Scientist: An arginine sits on a strand of this target, beside a helical patch of small, greasy and acidic residues. The protein is a muconolactone isomerase domain-containing protein from an Actinomycetes bacterium, and the binder is a nanobody, numbered sequentially rather than by an antibody scheme.

Target: MLFHVDARIPEGVDITPLLADEVAAVAELRRIGFIEQLFRRPDGSGAYLIVESESEATAQDTLDALPFPRAGLMVMYVTAIERM

Starting nanobody: QVQLQESGGGLVQAGGSLRLSCAASGSDLIILSTDWDRQAPGKQRELVATISNDGSTNYADSVKGRFTISRDNAKNTVYLQMNSLKPEDTAVYYCNAHVVEGIYGVESYWGQGTQVTVSS

Predicted starting complex, target first:
């Protein structure tokens, strides 16, 4: 199943301490095929993802384990989508 | 901008040792991983060793047990300790750093290479 993810870094949040960990974890999720597409907002305020998972719950659990969401630096909104 | 400077290459007898260095410089430098690659004359470039942000390492089968990759984060320098060198280790050795470029971006940078020659 496919899911759209709206990932937002709240205003005033310092991401620098976890940035290397987050970028590495995201790269691994891309390599294994969980993240199909990744679009970052140019201003650095967040990203949009297309992810593939067996369920919304599994997608949310996988995303919440990332360094940024786990540390409260990022909020992720997951919505089920379909290819037309 | 990121610059990589390799050093430590040279001529050594078989069975000898060399230590290569790859010093990275640049503003706001966050390195995810660094590779050592090598290219012998007439051959394709091959991955020799990798060190990742979390300290994990990986080696080509041909160098396992003989080569050790390590990192000094304070100096932004990665080392390749090469022991028990063989003539087939003769190559130009390149470092390749994978550097964070904004949120989720990664850029790859290469050094100019250092020659290692192992004589019989």
């Amino acid at each position: 199943m496919l899911f759209h993810v709206d990932a937002r870094i709240p205003e005033g949040v310092d991401i620098t301490p976890l940035l290397a960990d987050e970028v590495a974890a995201v790269a691994e999720l891309r390599r294994i095929g969980f993240i199909e597409q990744l679009f970052r907002r140019p201003d650095g305020s967040g990203a949009y993802l297309i992810v593939e998972s067996e369920s919304e719950a599994t997608a949310q659990d996988t995303l919440d384990a990332l360094p940024f969401p786990r540390a409260g630096l990022m909020v992720m909104y997951v919505t089920a989508i379909e290819r037309m | 901008q990121v610059q990589l400077q390799e050093s430590g290459g040279g001529l050594v007898q078989a069975g000898g040792s060399l230590r290569l260095s790859c010093a990275a410089s640049g503003s706001d430098l966050i390195i995810l991983s660094t590779d050592w690659d090598r290219q012998a004359p007439g051959k394709q470039r091959e991955l020799v060793a990798t060190i990742s942000n979390d300290g994990s390492t990986n080696y080509a089968d041909s160098v396992k047990g003989r080569f050790t990759i390590s990192r000094d984060n304070a100096k932004n320098t990665v080392y390749l300790q090469m022991n028990s060198l063989k003539p087939e280790d003769t190559a130009v050795y390149y470092c390749n750093a994978h550097v964070v470029e904004g949120i989720y971006g990664v850029e790859s940078y290469w050094g100019q290479g250092t020659q290692v020659t192992v004589s019989s």

Where do the two meet?

Colleague: The structures and outcomes here all come from computation, with nothing measured. In the nanobody's CDR1, Ile30 and Leu32 rest on target Ala20, with Leu32 also reaching Val23. In CDR3, Val100 lies against target Leu19 and Val23, while Glu101 and Ile103 engage that arginine, Arg40. Nanobody Tyr104 hydrogen-bonds to target Glu22 and packs against it, Val26, Leu38 and Ala47.

Scientist: What happens with Leu32→Ile and Asn53→His in the nanobody?

Colleague: Predicted affinity is higher. In CDR2, Asn53 only grazes target Ala20 and Asp21, whereas histidine packs against both and hydrogen-bonds to Asp21. Ile32 keeps target Val23 but gives up Ala20. A ring that donates a hydrogen bond suits an acidic neighbour, so histidine plausibly helps, though the mutations aren't separated. Both carry forward.

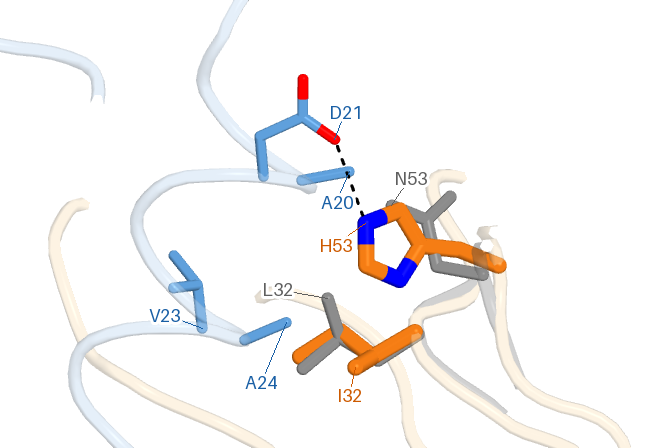
Leu32→Ile and Asn53→His near target Ala20, Asp21 and Val23, with old side chains gray, new ones orange and target residues blue. Only one of the repeated predictions is pictured each time, with dashes for its possible hydrogen bonds; the text goes by what most predictions agree on, which may be fewer bonds.

Scientist: And His53→Gly with Gly105→Ser?

Colleague: That mutant ranks far worse than the best design so far, and it has no reliable pose from which to read new contacts. Glycine has no side chain to replace histidine's packing or its bond to target Asp21. CDR3's Gly105 only brushes target Val23 and Arg40, so serine's share is unclear.

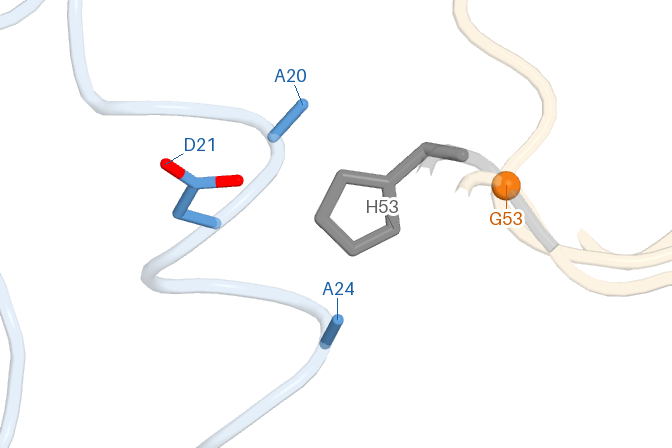
His53→Gly beside target Ala20, Asp21 and Ala24.

Scientist: How about Ile30→Pro, Ile32→Tyr and Tyr104→Gln?

Colleague: The trio is predicted to be very harmful, leaving the binding mode uncertain. Glutamine can hydrogen-bond but lacks the ring that lies against target Val26 and Leu38. Proline may also bend CDR1 near target Ala20, and tyrosine may crowd Val23.

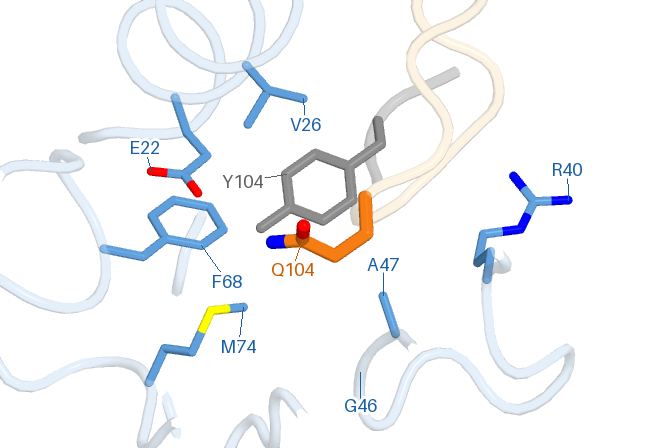
Tyr104→Gln among target Glu22, Val26, Arg40 and Ala47.

Scientist: What do Ile32→Lys and Ile103→Glu do?

Colleague: Predicted affinity is far lower, with no dependable placement. Both put charges where hydrocarbon meets the target: position 32 on Val23, and 103 on Ile9 and Arg40. Glutamate might seem a natural partner for arginine, but Ile103 makes that hydrogen bond through its backbone, and its side chain supplies packing.

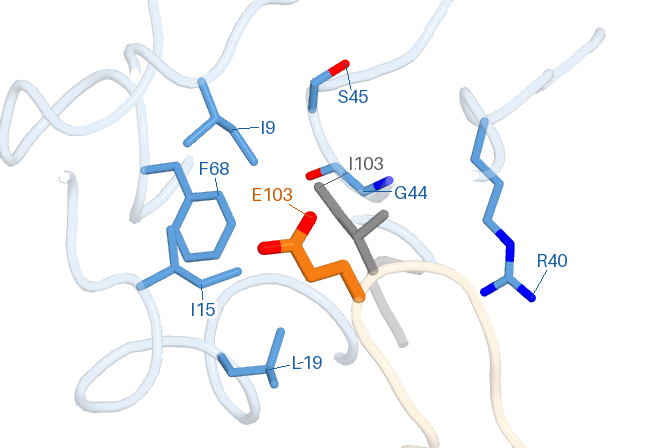
Ile103→Glu laid onto the earlier design's pose, near target Ile9, Leu19 and Arg40.

Scientist: Take Ile30→Phe, Ile103→Leu and Gly105→Arg.

Colleague: This mutant is predicted to bind much worse, and its pose is unresolved. Phenylalanine adds bulk by target Ala20, and arginine brings positive charge near target Arg40, which could repel it. Leucine is the mildest change chemically, but the three can't be judged individually.

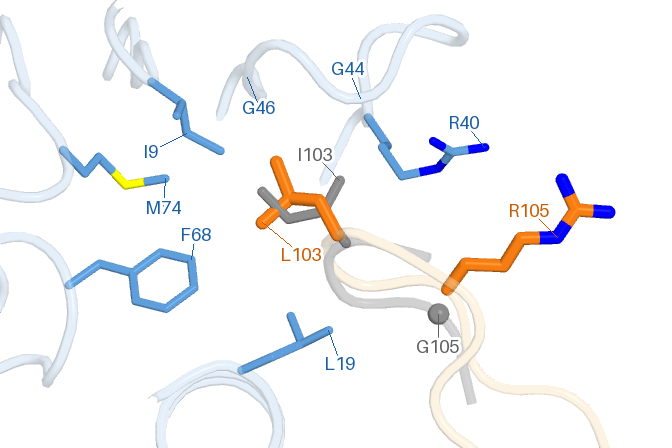
Ile103→Leu and Gly105→Arg near target Ile9, Arg40 and Phe68.

Scientist: What about Ile32→Val and Gly105→Met?

Colleague: They rank far worse, without a convincing complex. Valine shortens the side chain resting on target Val23, and methionine adds a long one near target Arg40. The old contacts don't really explain so large a drop.

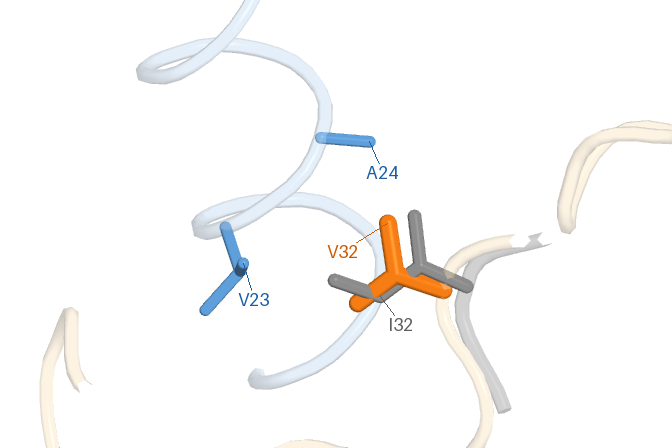
Ile32→Val beside target Val23 and Ala24.

Scientist: And Val100→Ile, Ile103→Leu and Gly105→Leu?

Colleague: Together they are predicted to be helpful. Ile100 keeps target Leu19 and Val23 and adds Ala20. Leu103 retains Ile9 and the backbone bond to Arg40, trading its packing on Arg40 for target Gly44 and Gly46. Leu105 only skims Arg40.

Scientist: Is anything lost?

Colleague: Nanobody Glu101 loses its salt bridge and backbone bond to target Arg40, and Ile30 loosens from Ala20. I infer that a closer nonpolar fit compensates, though no single mutation can take the credit. This becomes the best design so far.

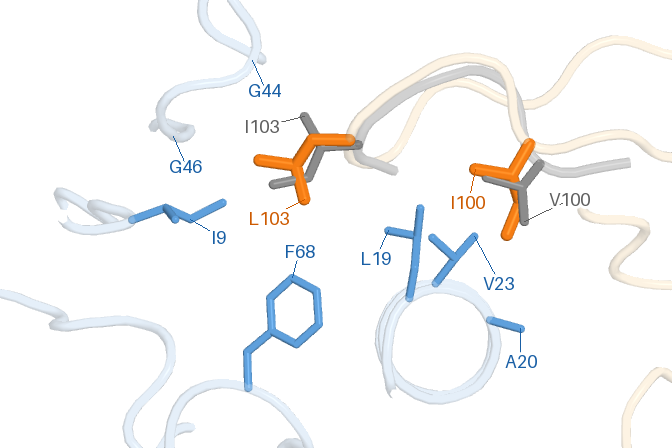
Ile103→Leu and Val100→Ile among target Ile9, Leu19, Ala20, Val23, Gly44 and Gly46.

Scientist: From there, how do Ile32→Arg, Leu103→Gln and Tyr104→His fare?

Colleague: Predicted affinity falls steeply, and no pose is trustworthy. Ile32, now against target Val23 and Ala24, becomes charged, and Leu103, against target Ile9, becomes polar. Histidine keeps a ring at 104, but a shorter one that may not span target Glu22 and Leu38.

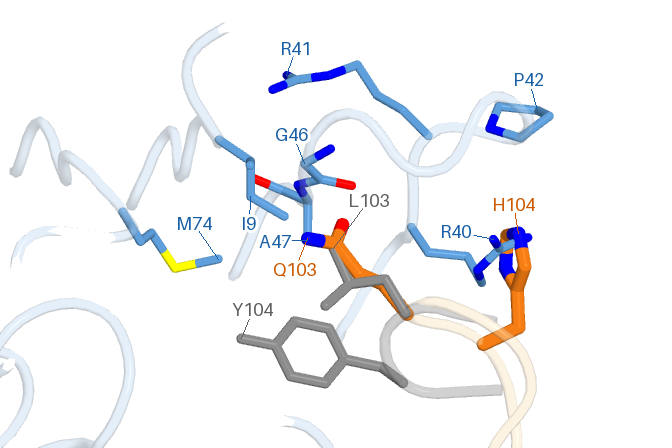
Tyr104→His and Leu103→Gln laid onto the earlier design's pose, near target Ile9, Arg40 and Ala47.

Scientist: Suppose we take Ile32→Leu with Tyr104→Ile.

Colleague: The pair ranks much worse, with the docking in doubt. Leucine already fits against target Val23 in the starting design, so suspicion falls on position 104. Isoleucine is greasy enough for target Val26 and Leu38, but its side chain can't hydrogen-bond to Glu22.

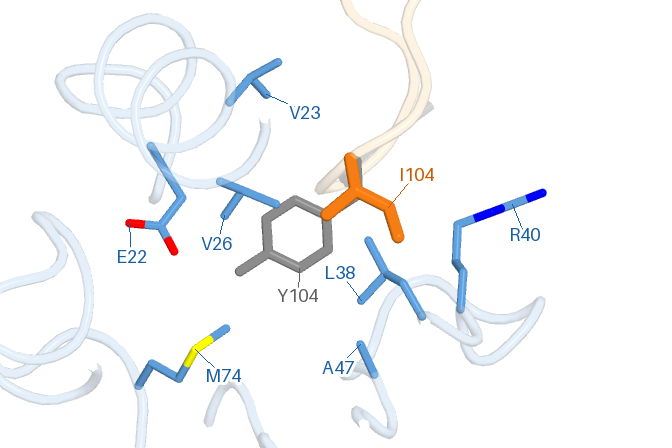
Tyr104→Ile among target Glu22, Val26, Leu38 and Ala47.

Scientist: What of Gly102→Lys, Leu103→Ile and Leu105→Gly?

Colleague: That set is predicted to be very harmful and yields no credible pose. Two mutations restore starting residues, undoing changes near target Gly46 and Arg40. The new one, Lys102 in CDR3, places a long, positive side chain where glycine just grazes Arg40, so repulsion or crowding is plausible.

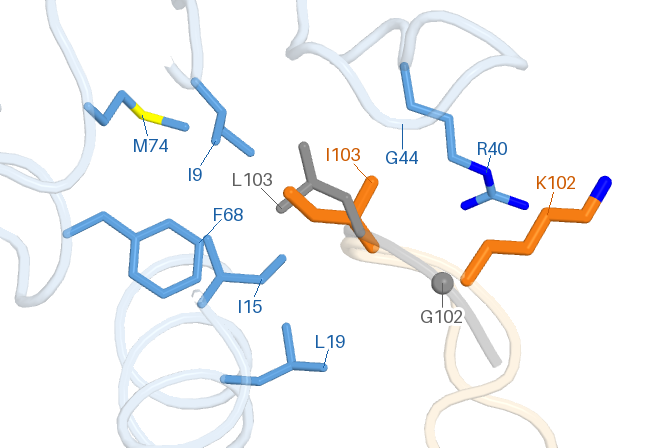
Leu103→Ile and Gly102→Lys near target Ile9, Arg40 and Gly44.

Scientist: And Ile30→Gln with Tyr104→Asn?

Colleague: Predicted affinity is much lower, and the nanobody's position is uncertain. Ile30 now has only glancing contact with target Thr16, Leu19 and Ala20. The likelier cost is at 104, where a small amide can hardly cover the surface from target Glu22 to Leu38.

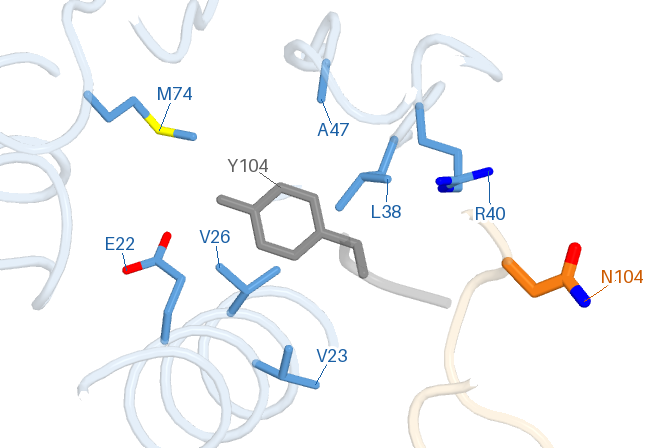
Tyr104→Asn laid onto the earlier design's pose, near target Glu22, Val26 and Leu38.

Scientist: How does Ile100→Phe with Leu103→Ile do?

Colleague: It is predicted to bind far worse, with no settled pose. Ile100 fits against target Leu19, Ala20 and Val23, where a rigid ring may be too big. Isoleucine at 103 is compatible with earlier designs, which points toward phenylalanine without proving it responsible.

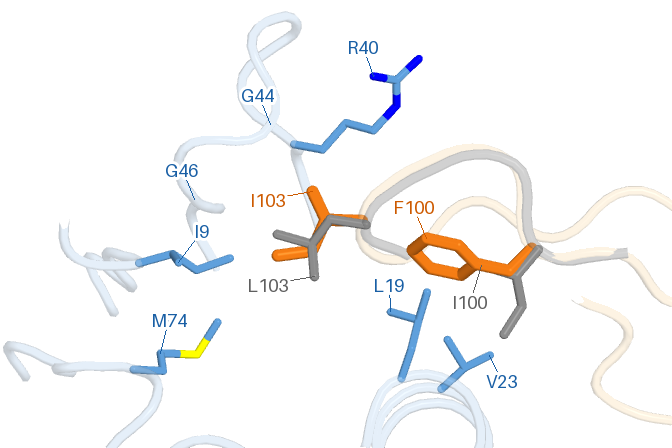
Leu103→Ile and Ile100→Phe near target Ile9, Leu19, Val23 and Arg40.

Scientist: Consider Gly102→His, Leu103→Asp and Leu105→His.

Colleague: The mutant ranks far worse and can't be placed reliably. Aspartate brings charge to the spot where leucine packs on target Ile9, Gly44 and Gly46, and burying it would probably be costly. The histidines add polar rings at positions that only brush target Arg40.

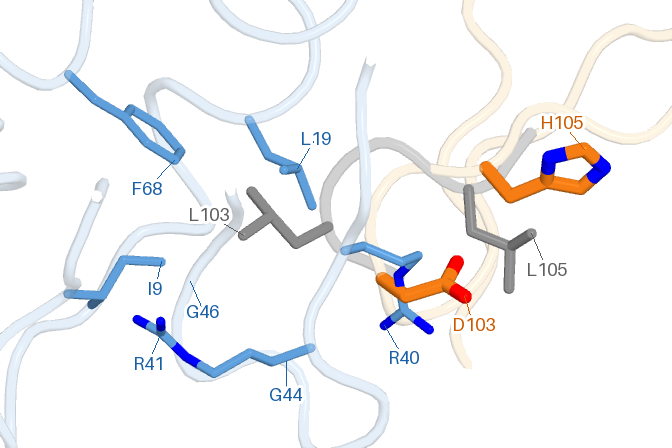
Leu103→Asp and Leu105→His laid onto the earlier design's pose, near target Ile9, Arg40 and Gly46.

Scientist: What comes of Ile32→Leu and Gly102→Ala?

Colleague: This mutant is predicted to bind better. Leu32 covers target Val23 and Ala24 just as isoleucine does, and Ala102, like glycine, only skims Arg40. Nanobody Leu103 shifts its packing from target Ile9 to Phe68. Alanine may steady the loop by limiting backbone freedom, but the contacts at the mutated positions don't explain the gain. Both mutations stay in the best design so far.

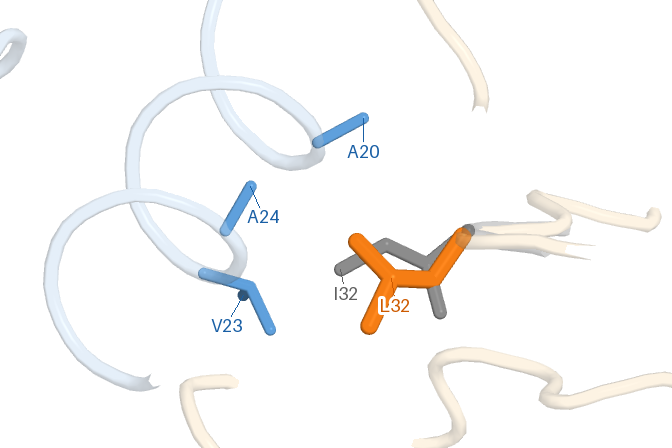
Ile32→Leu beside target Ala20, Val23 and Ala24.

Scientist: Building on that, what about Leu32→Ile and Tyr104→Leu?

Colleague: Predicted affinity drops sharply, and the pose is unreliable. Isoleucine at 32 packs on target Val23 and Ala24 in an earlier design, so losing tyrosine is the likelier cause. Leucine offers hydrocarbon to target Val26 and Leu38, but no flat ring and no hydroxyl for Glu22.

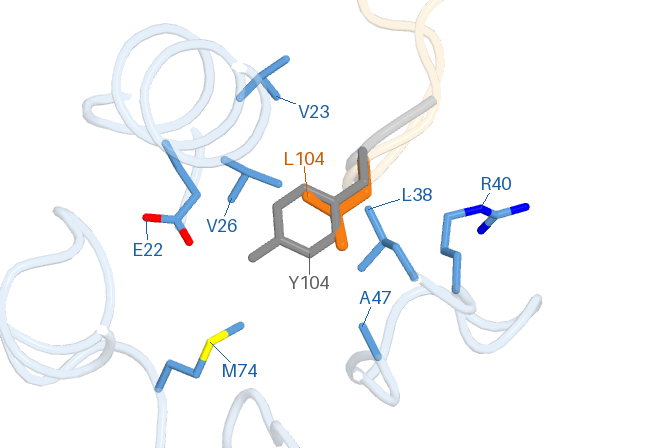
Tyr104→Leu among target Glu22, Val26, Leu38 and Ala47.

Scientist: And Ala102→Gly with Tyr104→Lys?

Colleague: They are predicted to be very harmful, with no clear binding mode. Glycine restores a residue already tolerated beside target Arg40. Lysine could in principle pair with target Glu22, but its thin, flexible chain is probably a poor substitute for a ring against Val26, Leu38 and Ala47.

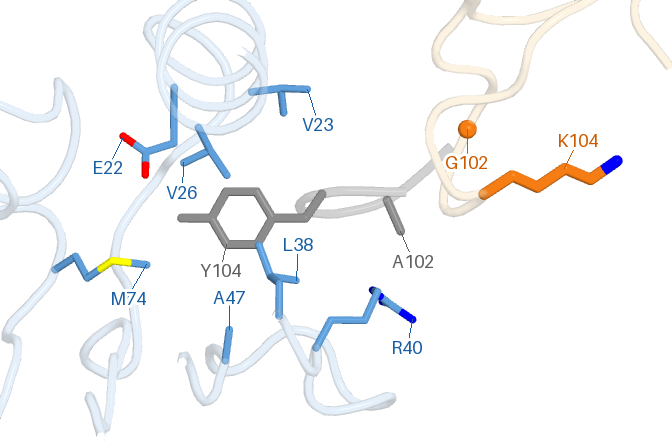
Tyr104→Lys and Ala102→Gly laid onto the earlier design's pose, near target Glu22, Leu38 and Arg40.

Scientist: How do Ile30→Tyr, Leu32→Ile and Leu103→Val turn out?

Colleague: They rank far worse, and the complex is poorly defined. Valine may be too short to reach target Gly46 and Phe68 as leucine does. Tyrosine adds bulk near target Thr16 and Ala20, while Ile32 is a conservative change beside Val23. The blame can't be divided.

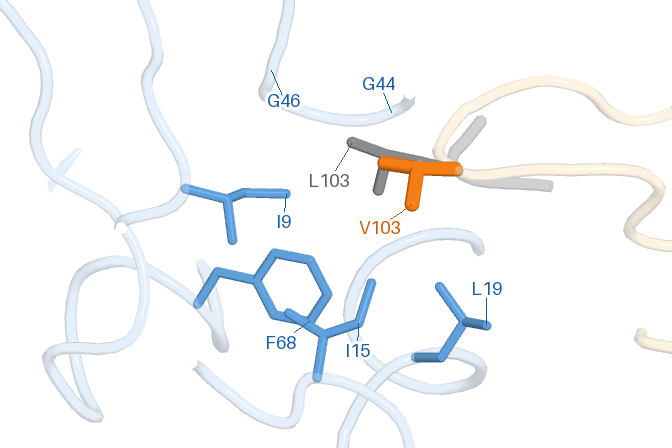
Leu103→Val near target Ile9, Gly46 and Phe68.

Scientist: Which design is best overall?

Colleague: The one carrying Asn53→His, Val100→Ile, Gly102→Ala, Ile103→Leu and Gly105→Leu, with position 32 back at its original leucine. It ranks far better than the start, and its interface is predicted with confidence.

Final nanobody: QVQLQESGGGLVQAGGSLRLSCAASGSDLIILSTDWDRQAPGKQRELVATISHDGSTNYADSVKGRFTISRDNAKNTVYLQMNSLKPEDTAVYYCNAHVIEALYLVESYWGQGTQVTVSS

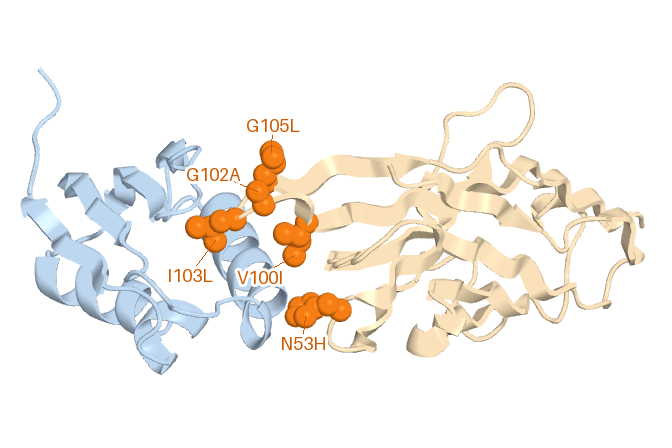
The final complex, with the target pale blue, the nanobody pale orange and side chains that differ from the start as orange spheres.

Scientist: So what does this target want from a binder?

Colleague: The predictions favor medium-sized aliphatic side chains at three nanobody positions. Leu32 covers target Val23 and Ala24, Ile100 covers Leu19, Ala20 and Val23, and Leu103 meets Gly46 and Phe68 while its backbone bonds to Arg40. They also favor two rings that both pack and hydrogen-bond: His53 at target Asp21, and Tyr104 at Glu22, lying against Val26, Leu38 and Ala47. Position 102 does best small, and a salt bridge to target Arg40 appears dispensable.

The predictions argue most consistently against replacing Tyr104, since every mutant lacking it ranks far worse. They also disfavor removing His53, charged or polar side chains at 32 and 103, aromatic bulk at 30 or 100, and positive charge beside target Arg40. Every mutant combines mutations, so these preferences are inferred from patterns rather than isolated effects.